The target was the DUF4180 domain-containing protein from Shinella kummerowiae.

Target sequence: MDWIDMGGTKVLLLPVKGPQITTEADGNDVIGEAFSVEAELIAIPVERLGSSFLRLETRLAGTIFQKFVNYHLRCAIIGDIAPLLEGSKALRDFVRETNKGRSIWFVDDLDGLRAKLAREKA

Starting binder sequence: MSDINLSEEQKKEIRKVLKEVKKVWKEAAKKGLSRRERRNPVIEALDKVMKTGRIKALINRLLAKGLAKAFRKLMRRIYEELMKLLR

In silico complex, binder last:
Amino acid sequence: MDWIDMGGTKVLLLPVKGPQITTEADGNDVIGEAFSVEAELIAIPVERLGSSFLRLETRLAGTIFQKFVNYHLRCAIIGDIAPLLEGSKALRDFVRETNKGRSIWFVDDLDGLRAKLAREKA
Amino acid sequence: MSDINLSEEQKKEIRKVLKEVKKVWKEAAKKGLSRRERRNPVIEALDKVMKTGRIKALINRLLAKGLAKAFRKLMRRIYEELMKLLR
């Protein structure tokens, strides 16, 4: 069972162990899984991201996130990205601005995701 | 709760799109393109199905009315039809 209910939100939770997302095609596979279970939001552990995913110059994250948005799928990246943030002002700015929206979130853990969803529903 | 069932005409449109995508996908394989260089045929077909007349009109109505659950059920139904036809 790949999905969980978080206070009325159906979340496709990718396992920590599994193939890394290194191409747009890998993102497409995730989209297919989300549709098959009617998920509202895709939770991706940082361990599933390839080393180039959050290097903004590759445009991989932007491409995949935009496709999620186009299909009306939300996404949460789960885990500690502080080491990556220390090395990139562009990434710090991107994460800060993106977290202000509803579509793509970066959170530390599943409890953080639950809390953010709960605040959204007030 | 609205049940989203695809009409036979909508299924025809989906099958037509899938046939076109499979042809292109197979031709790319004959040219030696790797699996990653060839776009996933199910998602490629879904991209095109989202733009076909009857499907697009339904999607637009659901989104305009804020019927997110119905939209997700529709997307699952379309995805299931594509998966059946890919085999």
């Amino acid at each position: 069972m790949d999905w969980i209910d978080m206070g009325g939100t159906k979340v496709l939770l990718l396992p920590v162990k599994g193939p890394q997302i290194t191409t747009e095609a890998d993102g497409n596979d995730v989209i297919g899984e989300a549709f098959s279970v009617e998920a509202e939001l895709i939770a991706i552990p940082v361990e599933r991201l390839g080393s180039s995913f959050l290097r903004l110059e590759t445009r991989l994250a932007g491409t995949i996130f935009q496709k999620f948005v186009n299909y009306h799928l939300r996404c949460a990246i789960i885990g500690d990205i502080a080491p990556l943030l220390e090395g990139s002002k562009a990434l710090r700015d991107f994460v800060r601005e993106t977290n202000k929206g509803r579509s793509i979130w970066f959170v530390d853990d599943l409890d953080g995701l639950r809390a953010k969803l709960a605040r959204e529903k007030a | 709760m609205s049940d989203i069932n695809l009409s036979e005409e909508q299924k025809k449109e989906i099958r037509k799109v899938l046939k076109e995508v499979k042809k292109v996908w197979k031709e790319a394989a004959k040219k030696g393109l790797s699996r990653r260089e060839r776009r996933n045929p199910v998602i490629e077909a879904l991209d095109k199905v989202m733009k076909t007349g009857r499907i697009k009109a339904l999607i637009n109505r659901l989104l305009a009315k804020g019927l997110a659950k119905a939209f997700r059920k529709l997307m699952r139904r379309i995805y299931e039809e594509l998966m059946k036809l890919l085999r």

All structures and binding effects described here were computed, and none was measured.

Arg72Lys, in the binder's fourth helix, made the modelled interaction much weaker than in the starting design. Arginine had rested against the target's loop residues Glu38 and Glu40. Lysine kept those contacts, added Ala39 and hydrogen-bonded to the backbone of target His72, so the contacts did not explain the loss. The starting design remained the running best.

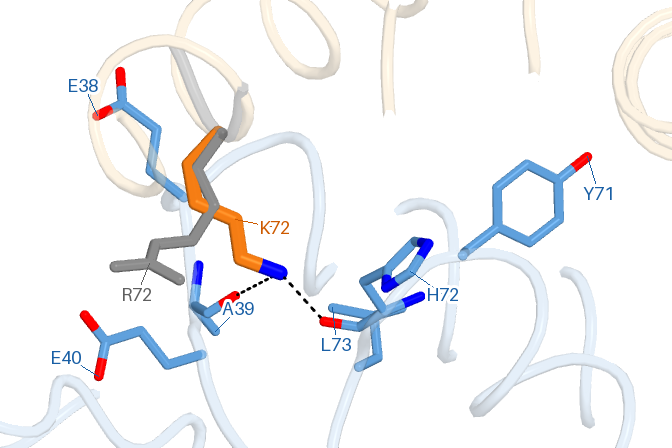
Arg72Lys near target Glu38, Ala39, Glu40 and His72, with the old side chain gray, the new one orange and target residues blue. The close-ups each come from a single predicted structure, whose polar contacts are dashed; the text goes by what most predictions agree on, which may be fewer bonds.

With Asp47Ile, in the second helix, the modelled interaction weakened sharply. Aspartate had formed a salt bridge with target Lys67 and hydrogen bonds with target Tyr71, whereas isoleucine merely lay against that tyrosine. Binder Glu44 picked up a salt bridge to Lys67 but also came near the like-charged target Glu24. Losing a well-placed carboxylate was the likely cost.

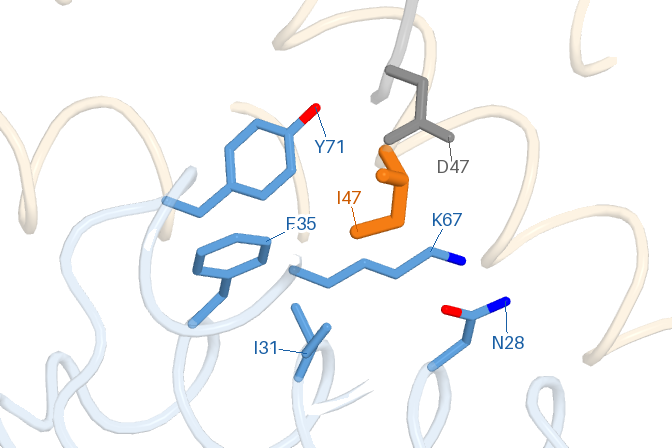
Asp47Ile with target Asn28, Ile31, Phe35, Lys67 and Tyr71.

Arg76Asn, in the fourth helix, also gave a far weaker modelled interaction. Arginine had contacted target Ser36, hydrogen-bonded to its backbone and formed a salt bridge with target Glu38. The shorter, neutral asparagine bonded to the backbones of target Phe35 and Ser36 and still touched Glu38, but the salt bridge was gone. A new one between binder Arg39 and target Asp29 apparently could not compensate.

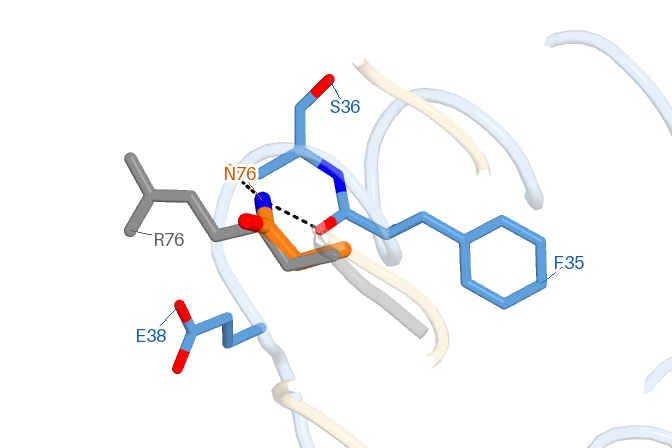
Arg76Asn beside target Phe35, Ser36 and Glu38.

The modelled interaction became much weaker with Leu63Asn, in the third helix. Leucine had leaned on target His72, and asparagine kept that contact while adding a hydrogen bond to it. Other contacts appeared too, including a salt bridge from binder Arg36 to target Asp29. One possible reading was that a polar amide was a poor exchange for leucine's nonpolar surface.

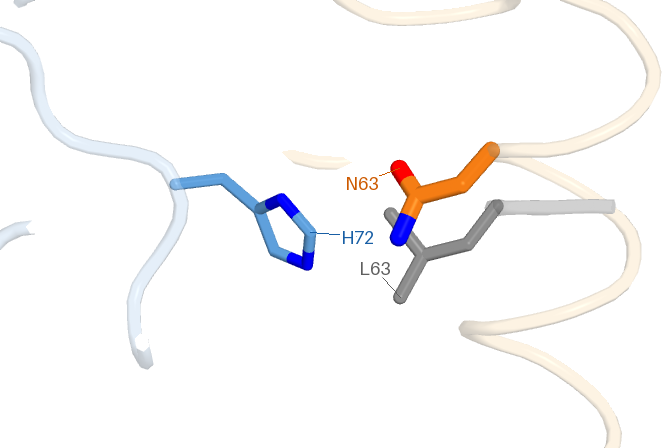
Leu63Asn next to target His72.

Leu63Ala weakened the modelled interaction as well, though less severely. Alanine's methyl group hardly reached target His72, and gains elsewhere, such as binder Ile43 meeting target Phe35, did not appear to make up for it. Together, the two substitutions suggested that both reach and nonpolar character mattered here.

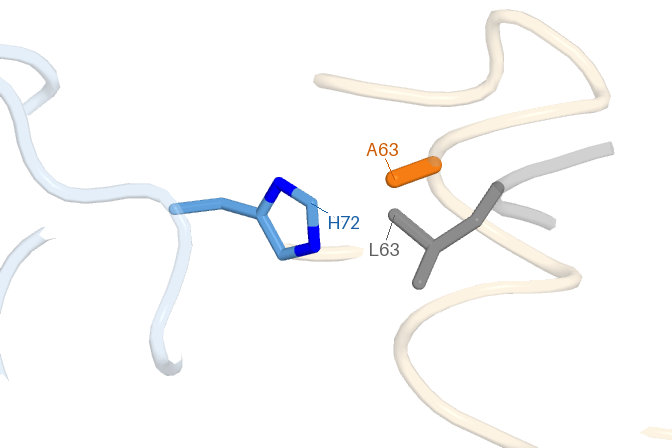
Leu63Ala next to target His72.

The Arg76Lys design had a weaker modelled interaction than the running best. Lysine preserved the contacts with target Ser36 and Glu38, including the salt bridge, but lost the hydrogen bond to the Ser36 backbone. Since it cost less than asparagine had, the charge probably mattered, with arginine's branched guanidinium group able to serve both partners at once.

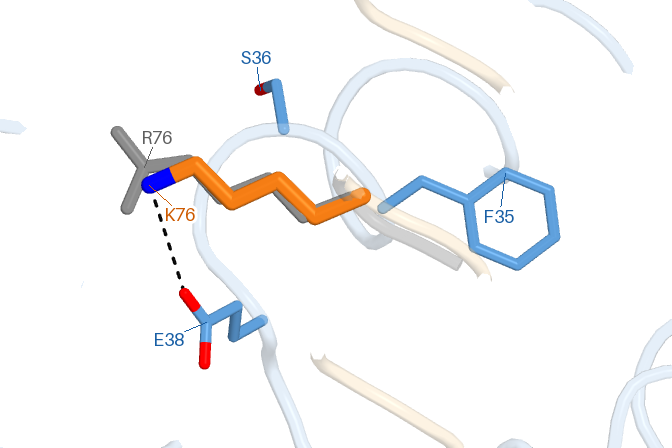
Arg76Lys beside target Phe35, Ser36 and Glu38.

Leu46Ile, in the second helix, left the modelled interaction weaker. Leucine had touched the rings of target Phe35 and Tyr71, while isoleucine retained only the tyrosine. The two side chains are the same size, but isoleucine branches closer to the backbone, which may have suited this aromatic patch less well.

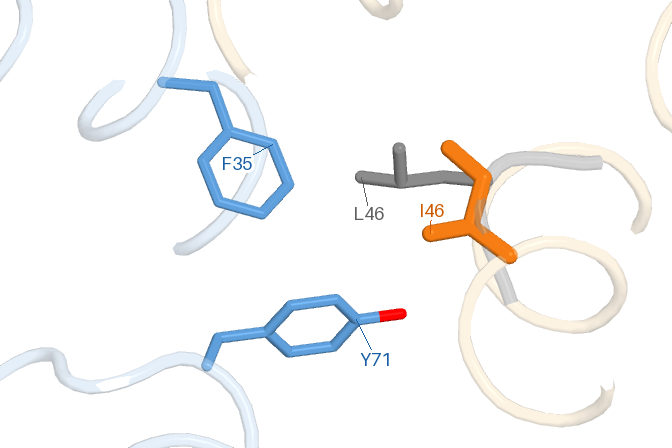
Leu46Ile with target Phe35 and Tyr71.

Lys73Arg, in the fourth helix, left the modelled interaction essentially unchanged. Lysine's salt bridge with target Glu38 gave way to a glancing contact, with no evident penalty. The substitution was not carried forward.

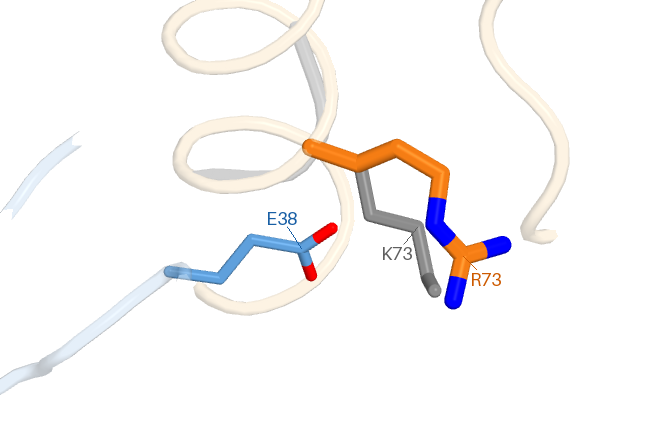
Lys73Arg near target Glu38.

A weaker modelled interaction followed Asn40Lys, in the second helix. Asparagine had hydrogen-bonded to target Asp29, but lysine found no stable partner, despite carrying the opposite charge to that aspartate. Binder Ile43 also lost its contact with target Asn28.

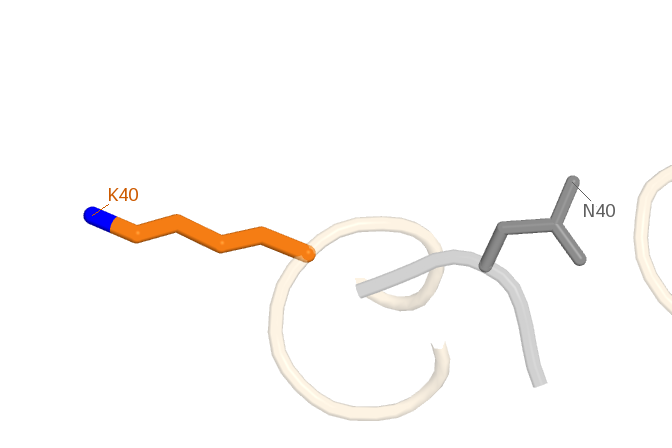
Asn40Lys, with the old binder overlaid on the new pose and no target residue close enough to draw.

Arg72Gln made little difference to the modelled interaction. Glutamine lay against target Glu38 and Glu40 as arginine had, while binder Asn40 gained contacts with target Ala25 and Asn28, and binder Ile43 with target Phe35. Because a neutral residue was tolerated where lysine was not, positive charge did not seem to be what this position required. The starting design was still the running best.

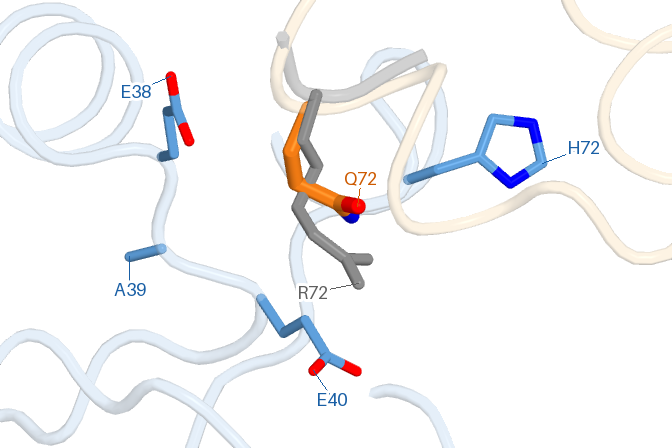
Arg72Gln with target Glu38, Ala39, Glu40 and His72.

With Asn40Asp, the modelled interaction grew stronger. Like lysine, aspartate gave up the hydrogen bond to target Asp29 and made no lasting target contact, so losing that bond could not alone account for either outcome. Elsewhere, binder Phe71 reached target Phe35 and binder Tyr79 reached target Tyr71, while binder Asp47 lost its backbone hydrogen bond with that tyrosine. The benefit may have been indirect, through a shift that brought the aromatic rings together. This design became the running best.

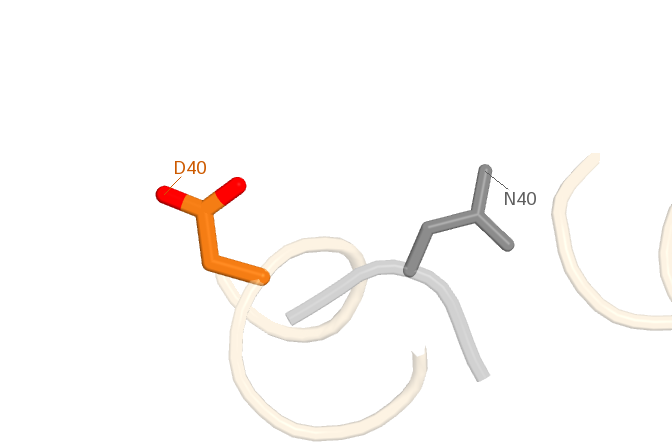
Asn40Asp, with the old binder overlaid on the new pose and no target residue near enough to show.

Arg72Lys, now on the Asp40 background, made the modelled interaction far weaker. Arginine had lain against target Glu38 and Glu40, but the lysine design could not be placed on the target reliably, so no structural explanation could be drawn. The outcome agreed with the earlier lysine design.

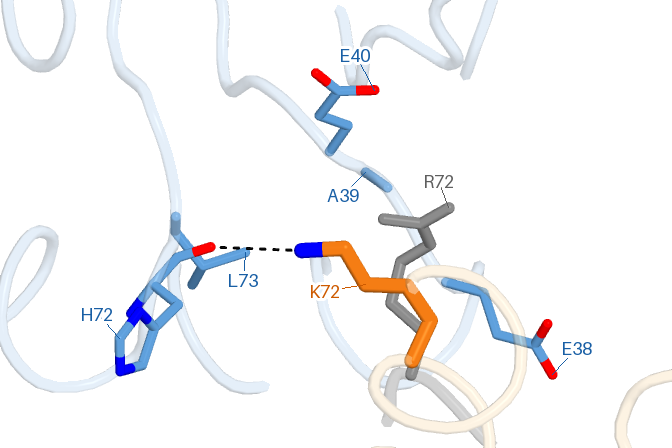
Arg72Lys with target Glu38, Ala39, Glu40, His72 and Leu73.

Leu63Tyr produced a large weakening of the modelled interaction. Despite its size, tyrosine only grazed target His72, which leucine had contacted well. Binder Ile59 now met that histidine, and binder Asp47 regained its backbone hydrogen bond with target Tyr71. With smaller, polar and bulkier replacements all faring worse, leucine's particular shape seemed to fit this site.

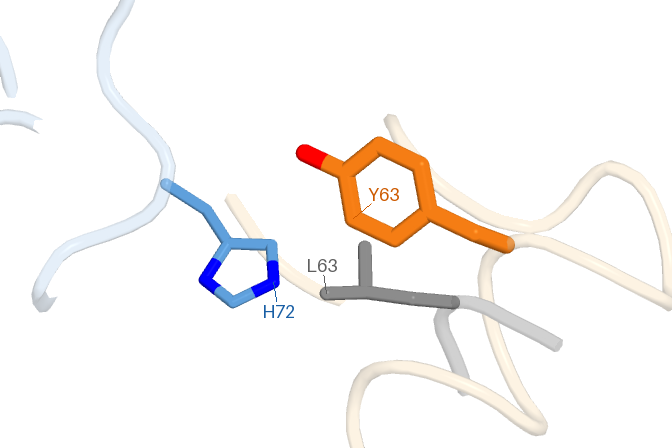
Leu63Tyr next to target His72.

On the Asp40 background, Lys73Arg weakened the modelled interaction. As before, arginine made only marginal contact with target Glu38 in place of lysine's salt bridge. The same local change had been neutral in the starting design, so the bridge's value may have depended on the surrounding pose.

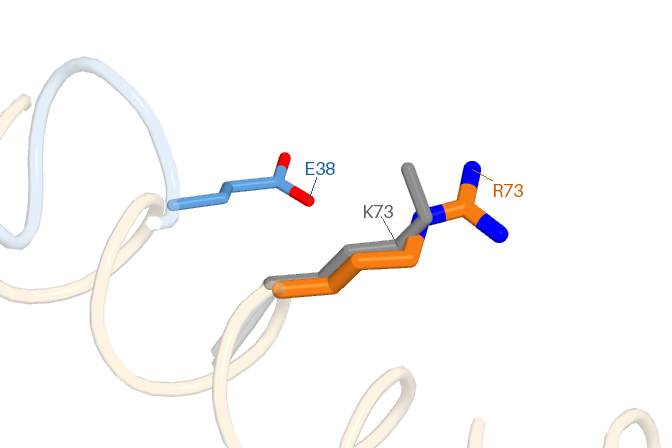
Lys73Arg near target Glu38.

The modelled interaction was much weaker after Tyr79Leu, in the fourth helix. Tyrosine had spread across target Ile31, Gly32, Phe35 and Tyr71, whereas leucine reached only Phe35. Glycine leaves an open patch on a helix surface, and a broad, flat ring probably covered it better than leucine could. The Asn40Asp design remained the running best.

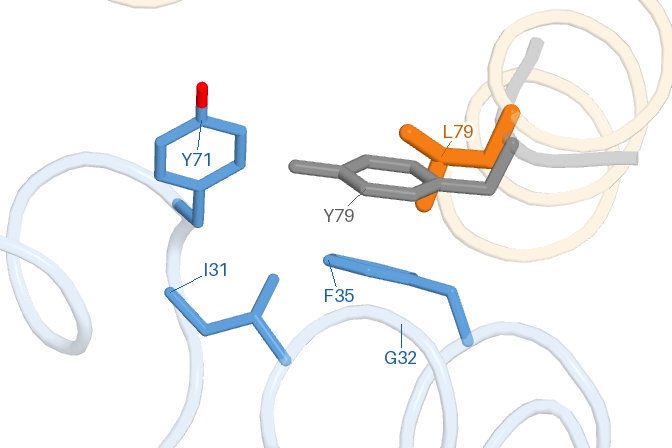
Tyr79Leu with target Ile31, Gly32, Phe35 and Tyr71.

Phe71Tyr, in the fourth helix, strengthened the modelled interaction. The ring kept its contacts with target Phe35 and His72, and the added hydroxyl allowed a hydrogen bond to the backbone of the target's own Tyr71. Binder Tyr79 lost its contact with that target tyrosine. Gaining a polar anchor while preserving the ring's fit was the likely advantage, and this design became the running best.

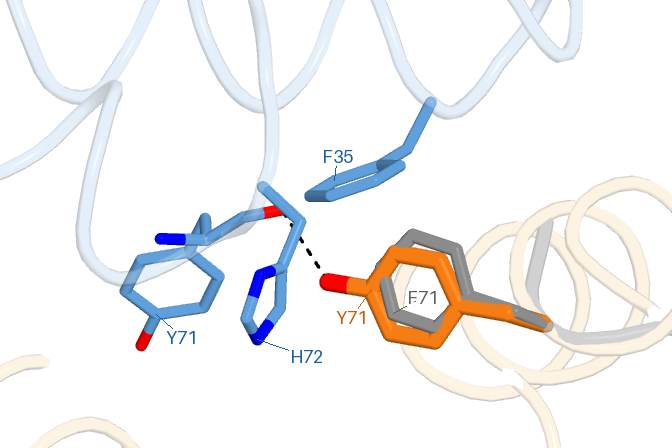
Binder Phe71Tyr with target Phe35, Tyr71 and His72.

The best design overall carried Asn40Asp and Phe71Tyr. Its modelled interaction was far stronger than that of the starting design, and its interface was predicted with confidence.

Final binder sequence: MSDINLSEEQKKEIRKVLKEVKKVWKEAAKKGLSRRERRDPVIEALDKVMKTGRIKALINRLLAKGLAKAYRKLMRRIYEELMKLLR

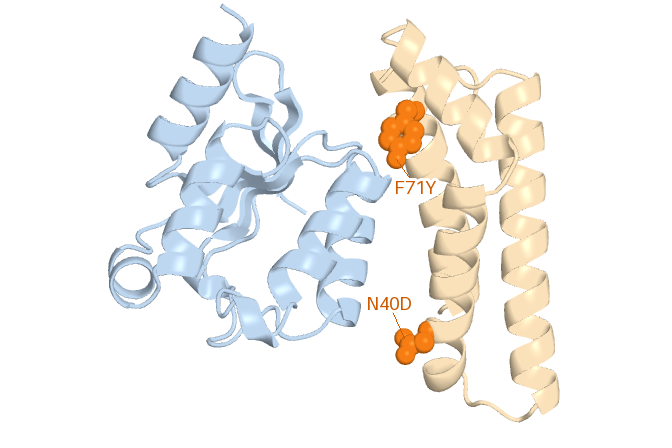
The whole final complex, with the target pale blue, the binder pale orange and the side chains that differ from the start as orange spheres.

For this target, the predictions favored a binder that covered the exposed rings of Phe35, Tyr71 and His72 and paired with the charges around them. On the binder, that meant tyrosine at 79 over target Ile31, Gly32 and Phe35, tyrosine at 71 to combine ring contact with a backbone hydrogen bond, and leucine at 63 against target His72. Leucine was also preferred to isoleucine at 46. Binder Met50 and Met75 lay against target Tyr71 and binder Arg39 paired with target Asp29, though none of the three was varied.

Among the binder's polar positions, the predictions favored aspartate at 47 for target Lys67 and Tyr71, arginine at 76 for target Ser36 and Glu38, and lysine at 73 for Glu38. Position 72 accepted arginine or glutamine, and aspartate did best at 40 without a steady target contact. They argued against lysine at 40 or 72, a nonpolar residue at 47, shorter side chains at 76 or 79, and polar, small or bulky replacements at 63. Keeping a charge or adding a hydrogen bond was not enough by itself, and the added bond that accompanied a predicted gain came from a side chain that also kept its aromatic fit.